Engineer: Which surface of the target, a DUF1868 domain-containing protein from Herpotrichiellaceae, does this nanobody cover?

The target sequence: MANSSGPTPRQDSPHTDYPVSIGRKFDPDGNVLPFPGNTIICHLSPDHALFRAMLGLYDALGHHKLASLYTLLPPESWHMTVFEGVTDQTREPHVWPADLPLDAPLSRCTDLFKKKLENFGIEGEPPFQMTIVGYDPLIDGIALRAVPATSADETRLRGLRHRLSEVLQLHHPAHDRYSFHISLAYILRRLENQQHQELSDFLEEYRPKLPPHFEMGIPEFCTFEDMFAFNRQFFLGLAPEKT

The starting nanobody: QVQLVESGGGLVQAGGSLRLSCAASGRTDGLKIMGWYRQAPGKQRELVAAILSYDITYYGDFVKGRFTISRGNAKNTVYLQMNSLSVEDTAVYYCAASEKHPGPPKLRNPSKYDYWGQGTQVTVSS

Co-folded model of the target and the binder:
């Protein structure tokens, strides 16, 4: 999945040609829609080999004959999510902080999270080592799929996610099974079988140009108004190391 | 409030070259895309070239490698190097800019650009 956040499709299209994000994050023509929220992510650094390889993929996807079927995300937005926050449009107990009313303004949720994270510390020293294992299924988007490179990285990253869940009182239903990814595009139309095959073959042909590993830096608490930019509020701090 | 000023147009013989410049002034720090459109007499305005973040570039189909868009060191100036010109390239060339990311397919839609220059004439003689 390119981006697994967000609830069900619009009511007027239950068996639609549109993927779930269309009508919420993007319109059918690929224009970005207001979709405000907050999140904990790592932006990709422009100085790293993965970013440069993704620029090549971005350029190639922008010129692909099927380019009208997806909308590319600006390179400045490229990130890996560590822990999803909330979105203003989704107000349900399991995707909203347990200690905040469902009807509280988004700004109140954001301020609460800032306060809770003020003294939060990441145990161990970043970076977290990640391995690119391919692409997510071509359903909602075009995304790189990543896993922690070692069992130690996995333990650290899953532990961090657990501590964030507890401190923010935000208990996502699929928390333990969260799949890490880096989104490049959202798909605007359900792909026909031949379109799916052509895009898959292209992506697999490009895959050897992607570095197999990358480092995830210090996580950032961000706010966003739409999928095109994630505005860093601060980097999470490091916990004091115990002797 | 962004203003775009083109320069470098003029008369050139077929097979020749020209370099167009566009300087952006005002509140330019929000610009996401800059580019060039052209309009020949009796034709619709059409994309020549666009440059995005990290110098990602797109060209109109008619360019066929003859033109190159680039960004100046100040980043609020873009250039269009035009080589192997033919009489079909005769047009008014407009600088355009946007504060939004319309995505590559939409770069061909003039309504996606927030700011336009007054244009510079390019005339290619046989």
């Amino acid at each position: 999945m390119a981006n697994s956040s967000g609830p069900t499709p619009r009511q007027d299209s239950p068996h639609t040609d549109y993927p779930v994000s269309i009508g919420r994050k993007f319109d059918p023509d690929g224009n970005v829609l207001p979709f405000p929220g907050n999140t904990i992510i790592c932006h990709l650094s422009p100085d790293h080999a993965l970013f440069r390889a993704m620029l090549g993929l971005y350029d190639a996807l922008g010129h692909h004959k099927l380019a009208s079927l997806y909308t590319l995300l600006p390179p400045e937005s490229w990130h890996m999510t560590v822990f999803e926050g909330v979105t203003d449009q989704t107000r349900e107990p399991h995707v909203w902080p347990a200690d905040l009313p469902l009807d509280a303004p988004l700004s109140r949720c954001t301020d609460l999270f800032k306060k809770k994270l003020e003294n939060f510390g990441i145990e161990g020293e970043p970076p977290f080592q990640m391995t690119i294992v391919g692409y997510d299924p071509l359903i909602d988007g075009i995304a790189l799929r990543a896993v922690p490179a070692t069992s130690a990285d996995e333990t650290r990253l899953r532990g961090l996610r657990h501590r964030l869940s507890e401190v923010l009182q935000l208990h996502h239903p699929a928390h333990d099974r969260y799949s890490f990814h880096i989104s490049l595009a959202y798909i605007l139309r359900r792909l026909e079988n031949q379109q799916h095959q052509e895009l898959s073959d292209f992506l697999e042909e490009y895959r050897p140009k992607l570095p197999p590993h990358f480092e995830m830096g210090i996580p950032e608490f961000c706010t966003f108004e739409d999928m095109f930019a994630f505005n860093r509020q601060f980097f999470l701090g490091l916990a004091p190391e115990k002797t | 409030q962004v203003q775009l000023v083109e320069s470098g147009g003029g008369l050139v013989q077929a097979g020749g070259s020209l370099r167009l410049s566009c300087a952006a002034s005002g509140r330019t720090d929000g610009l996401k895309i800059m580019g060039w459109y052209r309009q020949a007499p009796g034709k619709q305005r059409e994309l020549v070239a666009a440059i995005l973040s990290y110098d990602i570039t797109y060209y109109g189909d008619f360019v066929k490698g003859r033109f190159t868009i680039s960004r100046g060191n100040a980043k609020n100036t873009v250039y269009l190097q035009m080589n192997s010109l033919s009489v079909e390239d005769t047009a008014v060339y407009y600088c355009a800019a946007s504060e939004k990311h319309p995505g590559p397919p939409k770069l061909r839609n003039p309504s996606k650009y927030d700011y336009w220059g007054q244009g510079t004439q390019v005339t290619v003689s046989s």

Analyst: A patch of helices, a short strand and nearby loops. CDR2 lies against the target's helical residues, from Phe51 to His63 and at Pro75 and Glu76. CDR3 reaches across target Ala67, Leu72 and Pro74 to Phe228 and the Asp29–Asn31 loop. Nanobody numbering is sequential along the chain. All structures, and all verdicts on whether binding rises, falls or holds, are computed rather than measured.

Engineer: Is it correct that p.His101Ile + p.Pro104Leu outperforms the starting design, our first parent?

Analyst: No, it is predicted to underperform badly. In the parent, His101 rests on target Pro74 and Phe228, and Pro104 on Gly62 and Leu72. The variant cannot be placed reliably, so contacts don't reveal which mutation is responsible.

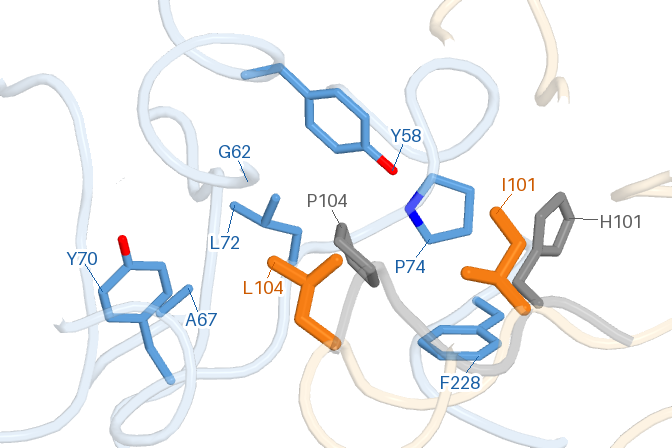
The p.His101Ile + p.Pro104Leu sites, with old side chains gray, new ones orange, and target residues including Gly62, Leu72, Pro74 and Phe228 blue. Throughout, dashed lines are the polar contacts of just the one model drawn; the description keeps to bonds found in a majority of the models.

Engineer: Is p.Tyr54Val + p.Lys106Ser an improvement?

Analyst: No, a large predicted setback, with no dependable pose. Binder Tyr54 covers the target's hydrophobic Phe51, Leu55 and Pro75, while Lys106 hydrogen-bonds to the target's Asp29 backbone. The shorter replacements may fail to reach these partners.

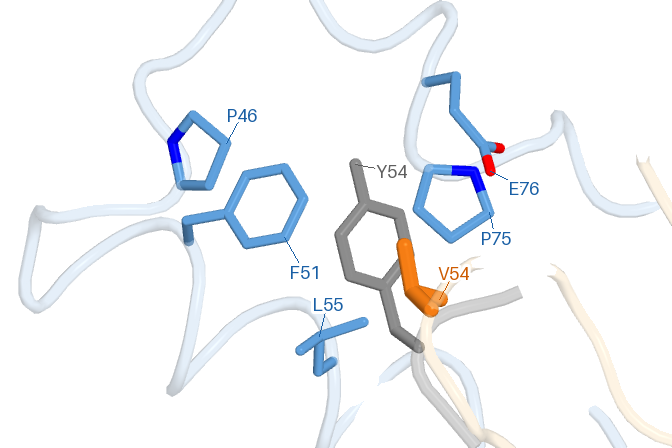
The p.Tyr54Val site beside target Phe51, Leu55 and Pro75.

Engineer: How does p.His101Val + p.Lys106His rank?

Analyst: About level in the predictions, so the parent stays. Val101 only grazes target Tyr58 and Phe228, but His106 preserves the Asp29 backbone bond, and binder Pro105 picks up target Ser68. His101's packing thus appears dispensable here.

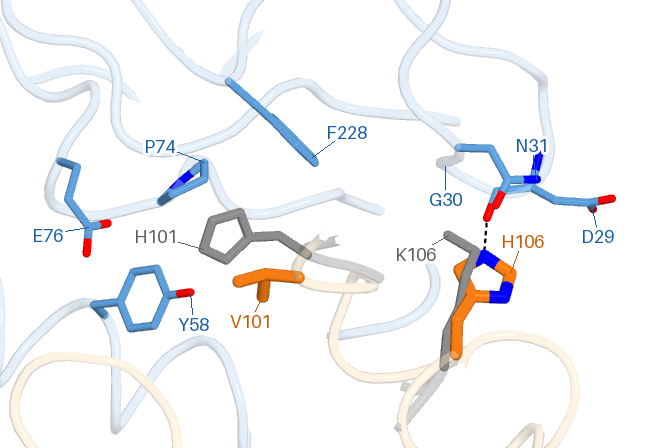
The p.His101Val + p.Lys106His sites with target Asp29, Tyr58, Pro74 and Phe228.

Engineer: Does p.Gly103Pro + p.Pro105Ile outperform the parent?

Analyst: Yes, it is predicted to bind better and becomes the parent. Gly103 has no steady partner, whereas Pro103 meets target Leu72. Ile105 extends its position's contact from target Ala67 to Ser68. Binder Pro104 gains target Tyr58, though Lys106 loses its packing against Asp29. Added nonpolar contact or altered loop stiffness could explain the gain, which belongs to the pair.

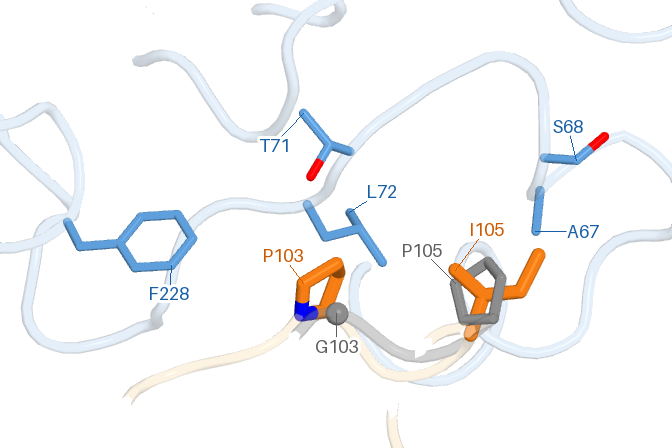
The p.Gly103Pro + p.Pro105Ile sites with target Ala67, Ser68 and Leu72.

Engineer: Does p.Ile56Tyr + p.His101Glu improve on that?

Analyst: No, it is computed to be far worse, with no trustworthy placement. The parent's Ile56 lies against target Leu55 and Tyr58, and His101 against Pro74. A large ring might crowd the helix, or glutamate might be repelled by nearby target Glu76.

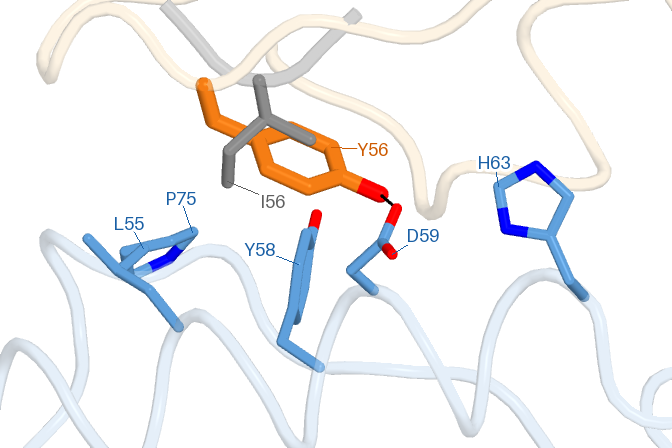
The p.Ile56Tyr site beside target Leu55, Tyr58 and Asp59.

Engineer: Where does p.Tyr54Leu + p.Pro103Phe rank?

Analyst: Far below the parent in predicted binding. In this parent, Tyr54 touches target Pro46, Phe51, Leu55, Pro75 and Glu76, and Pro103 touches Leu72. Losing the broad aromatic face or proline's rigidity may hurt, but the variant's pose is too uncertain to tell.

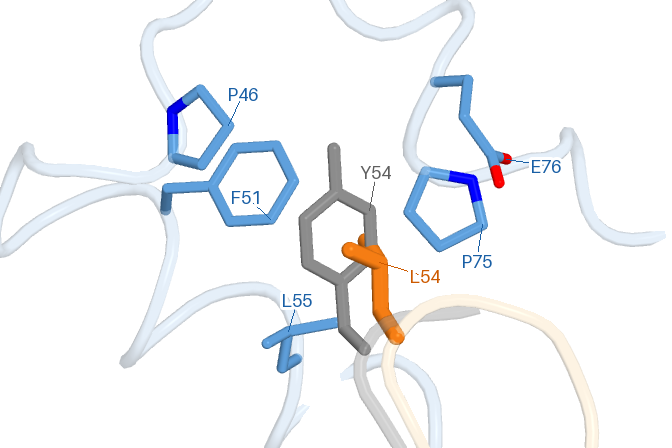
The p.Tyr54Leu site among target Pro46, Phe51, Leu55 and Pro75.

Engineer: Is it fair to say p.Tyr54Trp + p.Tyr58Arg outperforms the parent?

Analyst: No, it is expected to do far worse and finds no convincing pose. Tryptophan may be too bulky for Tyr54's hydrophobic site. Alternatively, charged, flexible arginine may poorly replace the binder's Tyr58 ring over target Gly62 and His63.

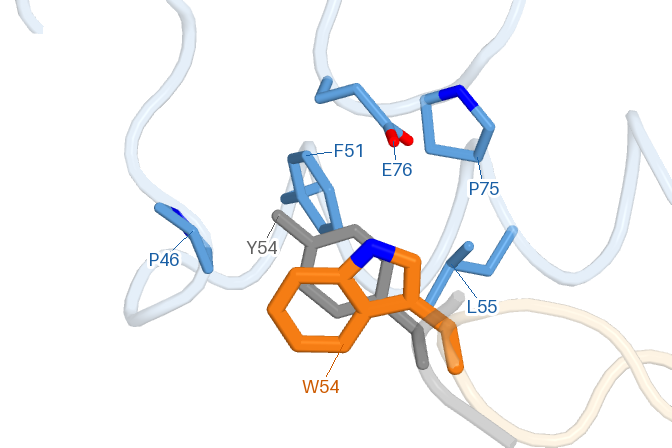
The p.Tyr54Trp site among target Phe51, Leu55, Pro75 and Glu76.

Engineer: Is p.Tyr58Phe + p.Lys106Leu an improvement?

Analyst: Yes, a large predicted improvement, and both mutations carry forward. Binder Phe58 still covers target Gly62 and His63, so that packing needs no hydroxyl. Leu106 trades the Asp29 bond and Gly30 contact for packing against target Asn31. Elsewhere in CDR2, Leu52 meets target Tyr58, Ile56 exchanges Leu55 for Asp59, and Thr57's backbone hydrogen-bonds to His63. CDR2 may sit more snugly, though neither mutation can take sole credit.

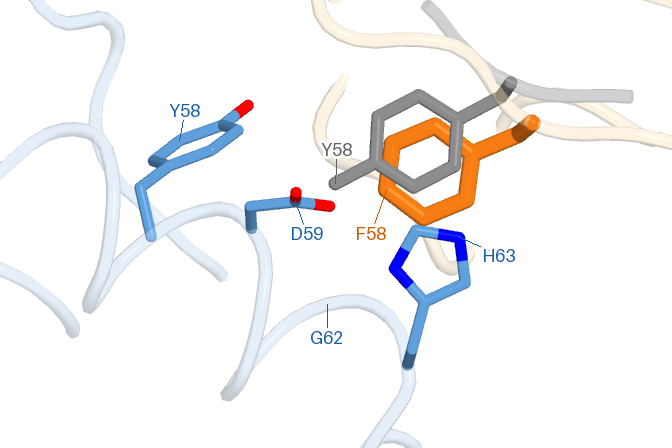
The binder's p.Tyr58Phe site beside target Tyr58, Asp59, Gly62 and His63.

Engineer: How should p.Tyr54Phe + p.Leu106Tyr be ranked?

Analyst: Far below the new parent, as modelled. Phe54 keeps tyrosine's partners and adds target Glu76, but Tyr106 leaves Asn31 and only brushes Asp29. Binder Lys112 loses its hydrogen bond to Asn31, Pro103 moves from Leu72 to Gly30, and Pro104 leaves target Tyr58, although His101 gains Phe228. That suggests a disturbed CDR3.

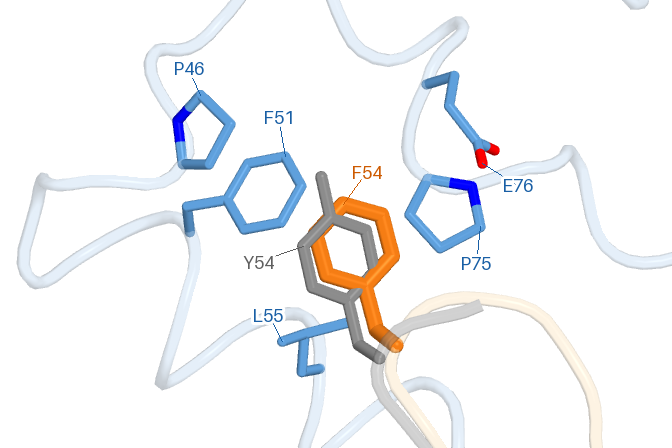
The p.Tyr54Phe site among target Phe51, Leu55, Pro75 and Glu76.

Engineer: Does p.His101Tyr + p.Pro102Ile outperform the parent?

Analyst: Yes, predicted binding improves, making this the parent. His101 touches only target Pro74, whereas Tyr101 spreads over Leu72, Leu73, Pro74 and Phe228 and hydrogen-bonds to target Tyr58 and the Leu72 backbone. A ring tipped with a hydroxyl suits such a nonpolar patch with polar anchors. Ile102 has no steady contact where Pro102 grazes Phe228, and binder Pro103 shifts from Leu72 to Phe228. The contacts point to Tyr101, but this step doesn't isolate it.

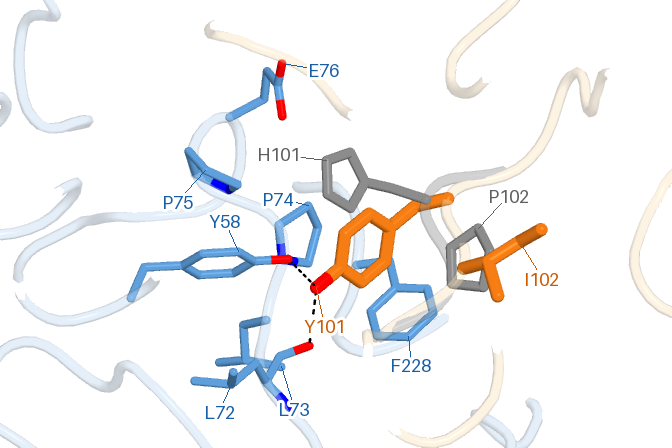
The p.His101Tyr + p.Pro102Ile sites with target Tyr58, Leu72, Leu73, Pro74 and Phe228.

Engineer: Is p.Tyr101Lys + p.Ile105Asn an improvement?

Analyst: No, a predicted decline. Lys101 retains target Pro74 and Phe228 and forms a salt bridge with Glu76, but loses tyrosine's hydrogen bonds and leucine contacts. Asn105 leaves target Ser68 for Thr71 and a hydrogen bond to Asp29's backbone. The new polar links apparently don't repay the losses.

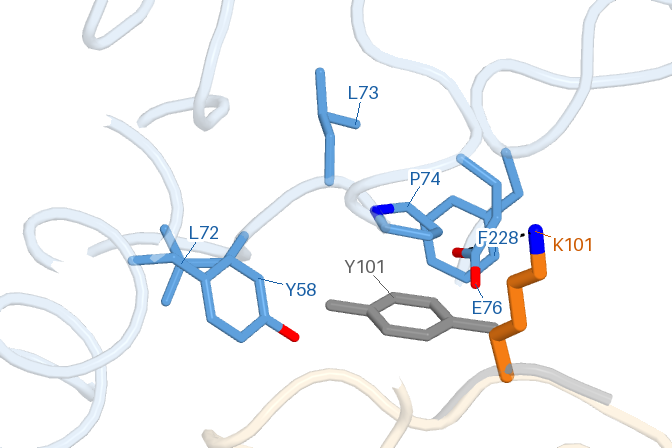
The p.Tyr101Lys site beside target Pro74, Glu76 and Phe228.

Engineer: Where does p.Phe58Thr + p.Tyr101Ile fall?

Analyst: Below the parent in computed binding. Thr58 replaces ring packing with a hydrogen bond to target His63, and Ile101 keeps only Pro74 and Phe228. Binder Tyr54 and Ile56 gain contacts while Leu52 and Pro104 lose some. Removing either aromatic ring could account for the drop.

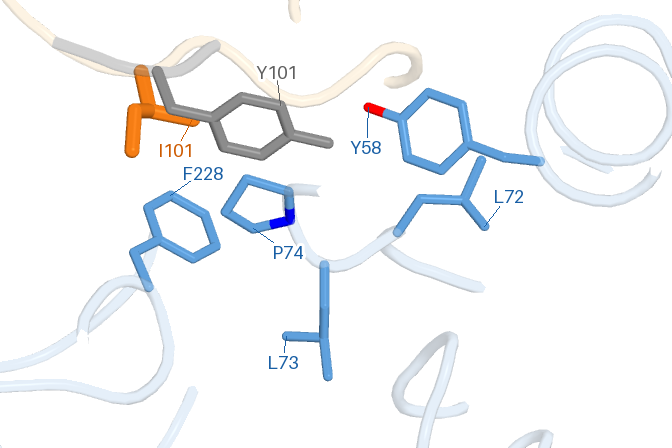
The p.Tyr101Ile site beside target Tyr58, Leu72, Pro74 and Phe228.

Engineer: Is it correct that p.Tyr54Phe + p.Ile56Arg outperforms the parent?

Analyst: No, predicted performance is on par, and the parent stays. Phe54 holds the hydrophobic site, adding target Pro46 and Glu76. Arg56 adds Leu55 and a salt bridge to target Asp59, while binder Leu52 loses target Tyr58 and Pro104 loses Gly62. Since Phe54 is tolerated here, Tyr106 is the likelier cause of the earlier drop.

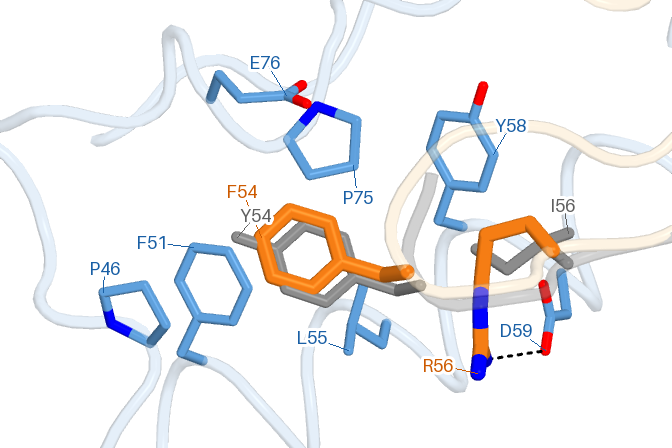
The p.Tyr54Phe + p.Ile56Arg sites with target Phe51, Leu55, Asp59 and Pro75.

Engineer: Does p.Tyr54Arg + p.Tyr101Asn improve on the parent?

Analyst: No, predicted binding falls steeply, and no reliable pose emerges. Arginine would bring charge to target Phe51 and Leu55, while asparagine is probably too short to span Tyr101's patch around target Leu72 and Phe228.

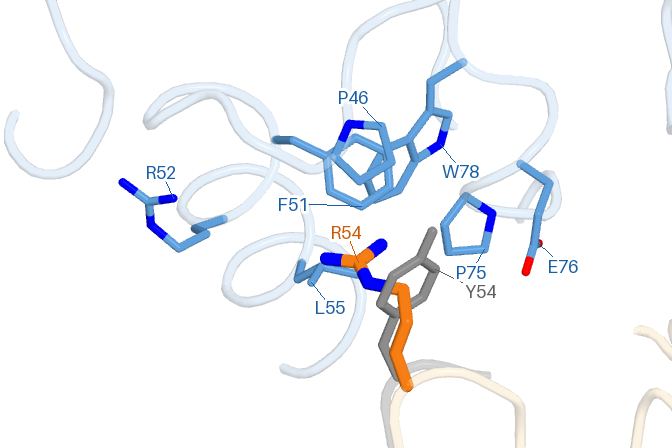
The p.Tyr54Arg site, with the variant overlaid on the parent's pose, near target Phe51, Arg52, Leu55 and Trp78.

Engineer: How does p.Ile56Gln + p.Ile105Gly rank?

Analyst: Roughly level by prediction, so neither is kept. Gln56 retains target Tyr58 but not Asp59, Gly105 gives up Ser68, and binder Tyr54 gains Glu76. Neither isoleucine seems essential.

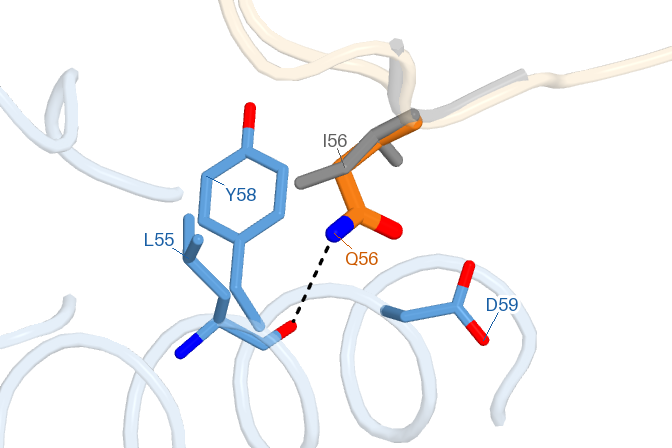
The p.Ile56Gln site beside target Leu55, Tyr58 and Asp59.

Engineer: Which design is best overall?

Analyst: The one carrying p.Tyr58Phe + p.His101Tyr + p.Pro102Ile + p.Gly103Pro + p.Pro105Ile + p.Lys106Leu. It is predicted to bind far better than the start, with a confidently modelled interface.

Its sequence: QVQLVESGGGLVQAGGSLRLSCAASGRTDGLKIMGWYRQAPGKQRELVAAILSYDITFYGDFVKGRFTISRGNAKNTVYLQMNSLSVEDTAVYYCAASEKYIPPILLRNPSKYDYWGQGTQVTVSS

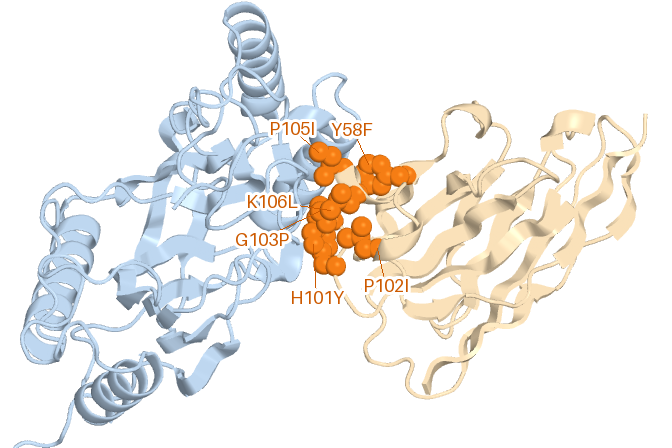
The whole final complex, target pale blue and binder pale orange, with side chains that differ from the start as orange spheres.

Engineer: What does this target want from a binder?

Analyst: The predictions favor three aromatic anchors: tyrosine or phenylalanine at binder position 54 against target Phe51, Leu55 and Pro75; phenylalanine at 58 over Gly62 and His63; and tyrosine at 101, combining packing with hydrogen bonds around Leu72. They also favor prolines at 103 and 104 and leucine at 106, alongside hydrogen bonds from binder Ser53, the Thr57 backbone and Lys112 to target Glu76, His63 and Asn31, respectively. Positions 56 and 105 look more forgiving.

Because the mutations come in pairs, the warnings are inferences: avoid aliphatic, charged or oversized residues at 54, tyrosine at 56 or 106, and trading an anchoring ring for a lone salt bridge or hydrogen bond.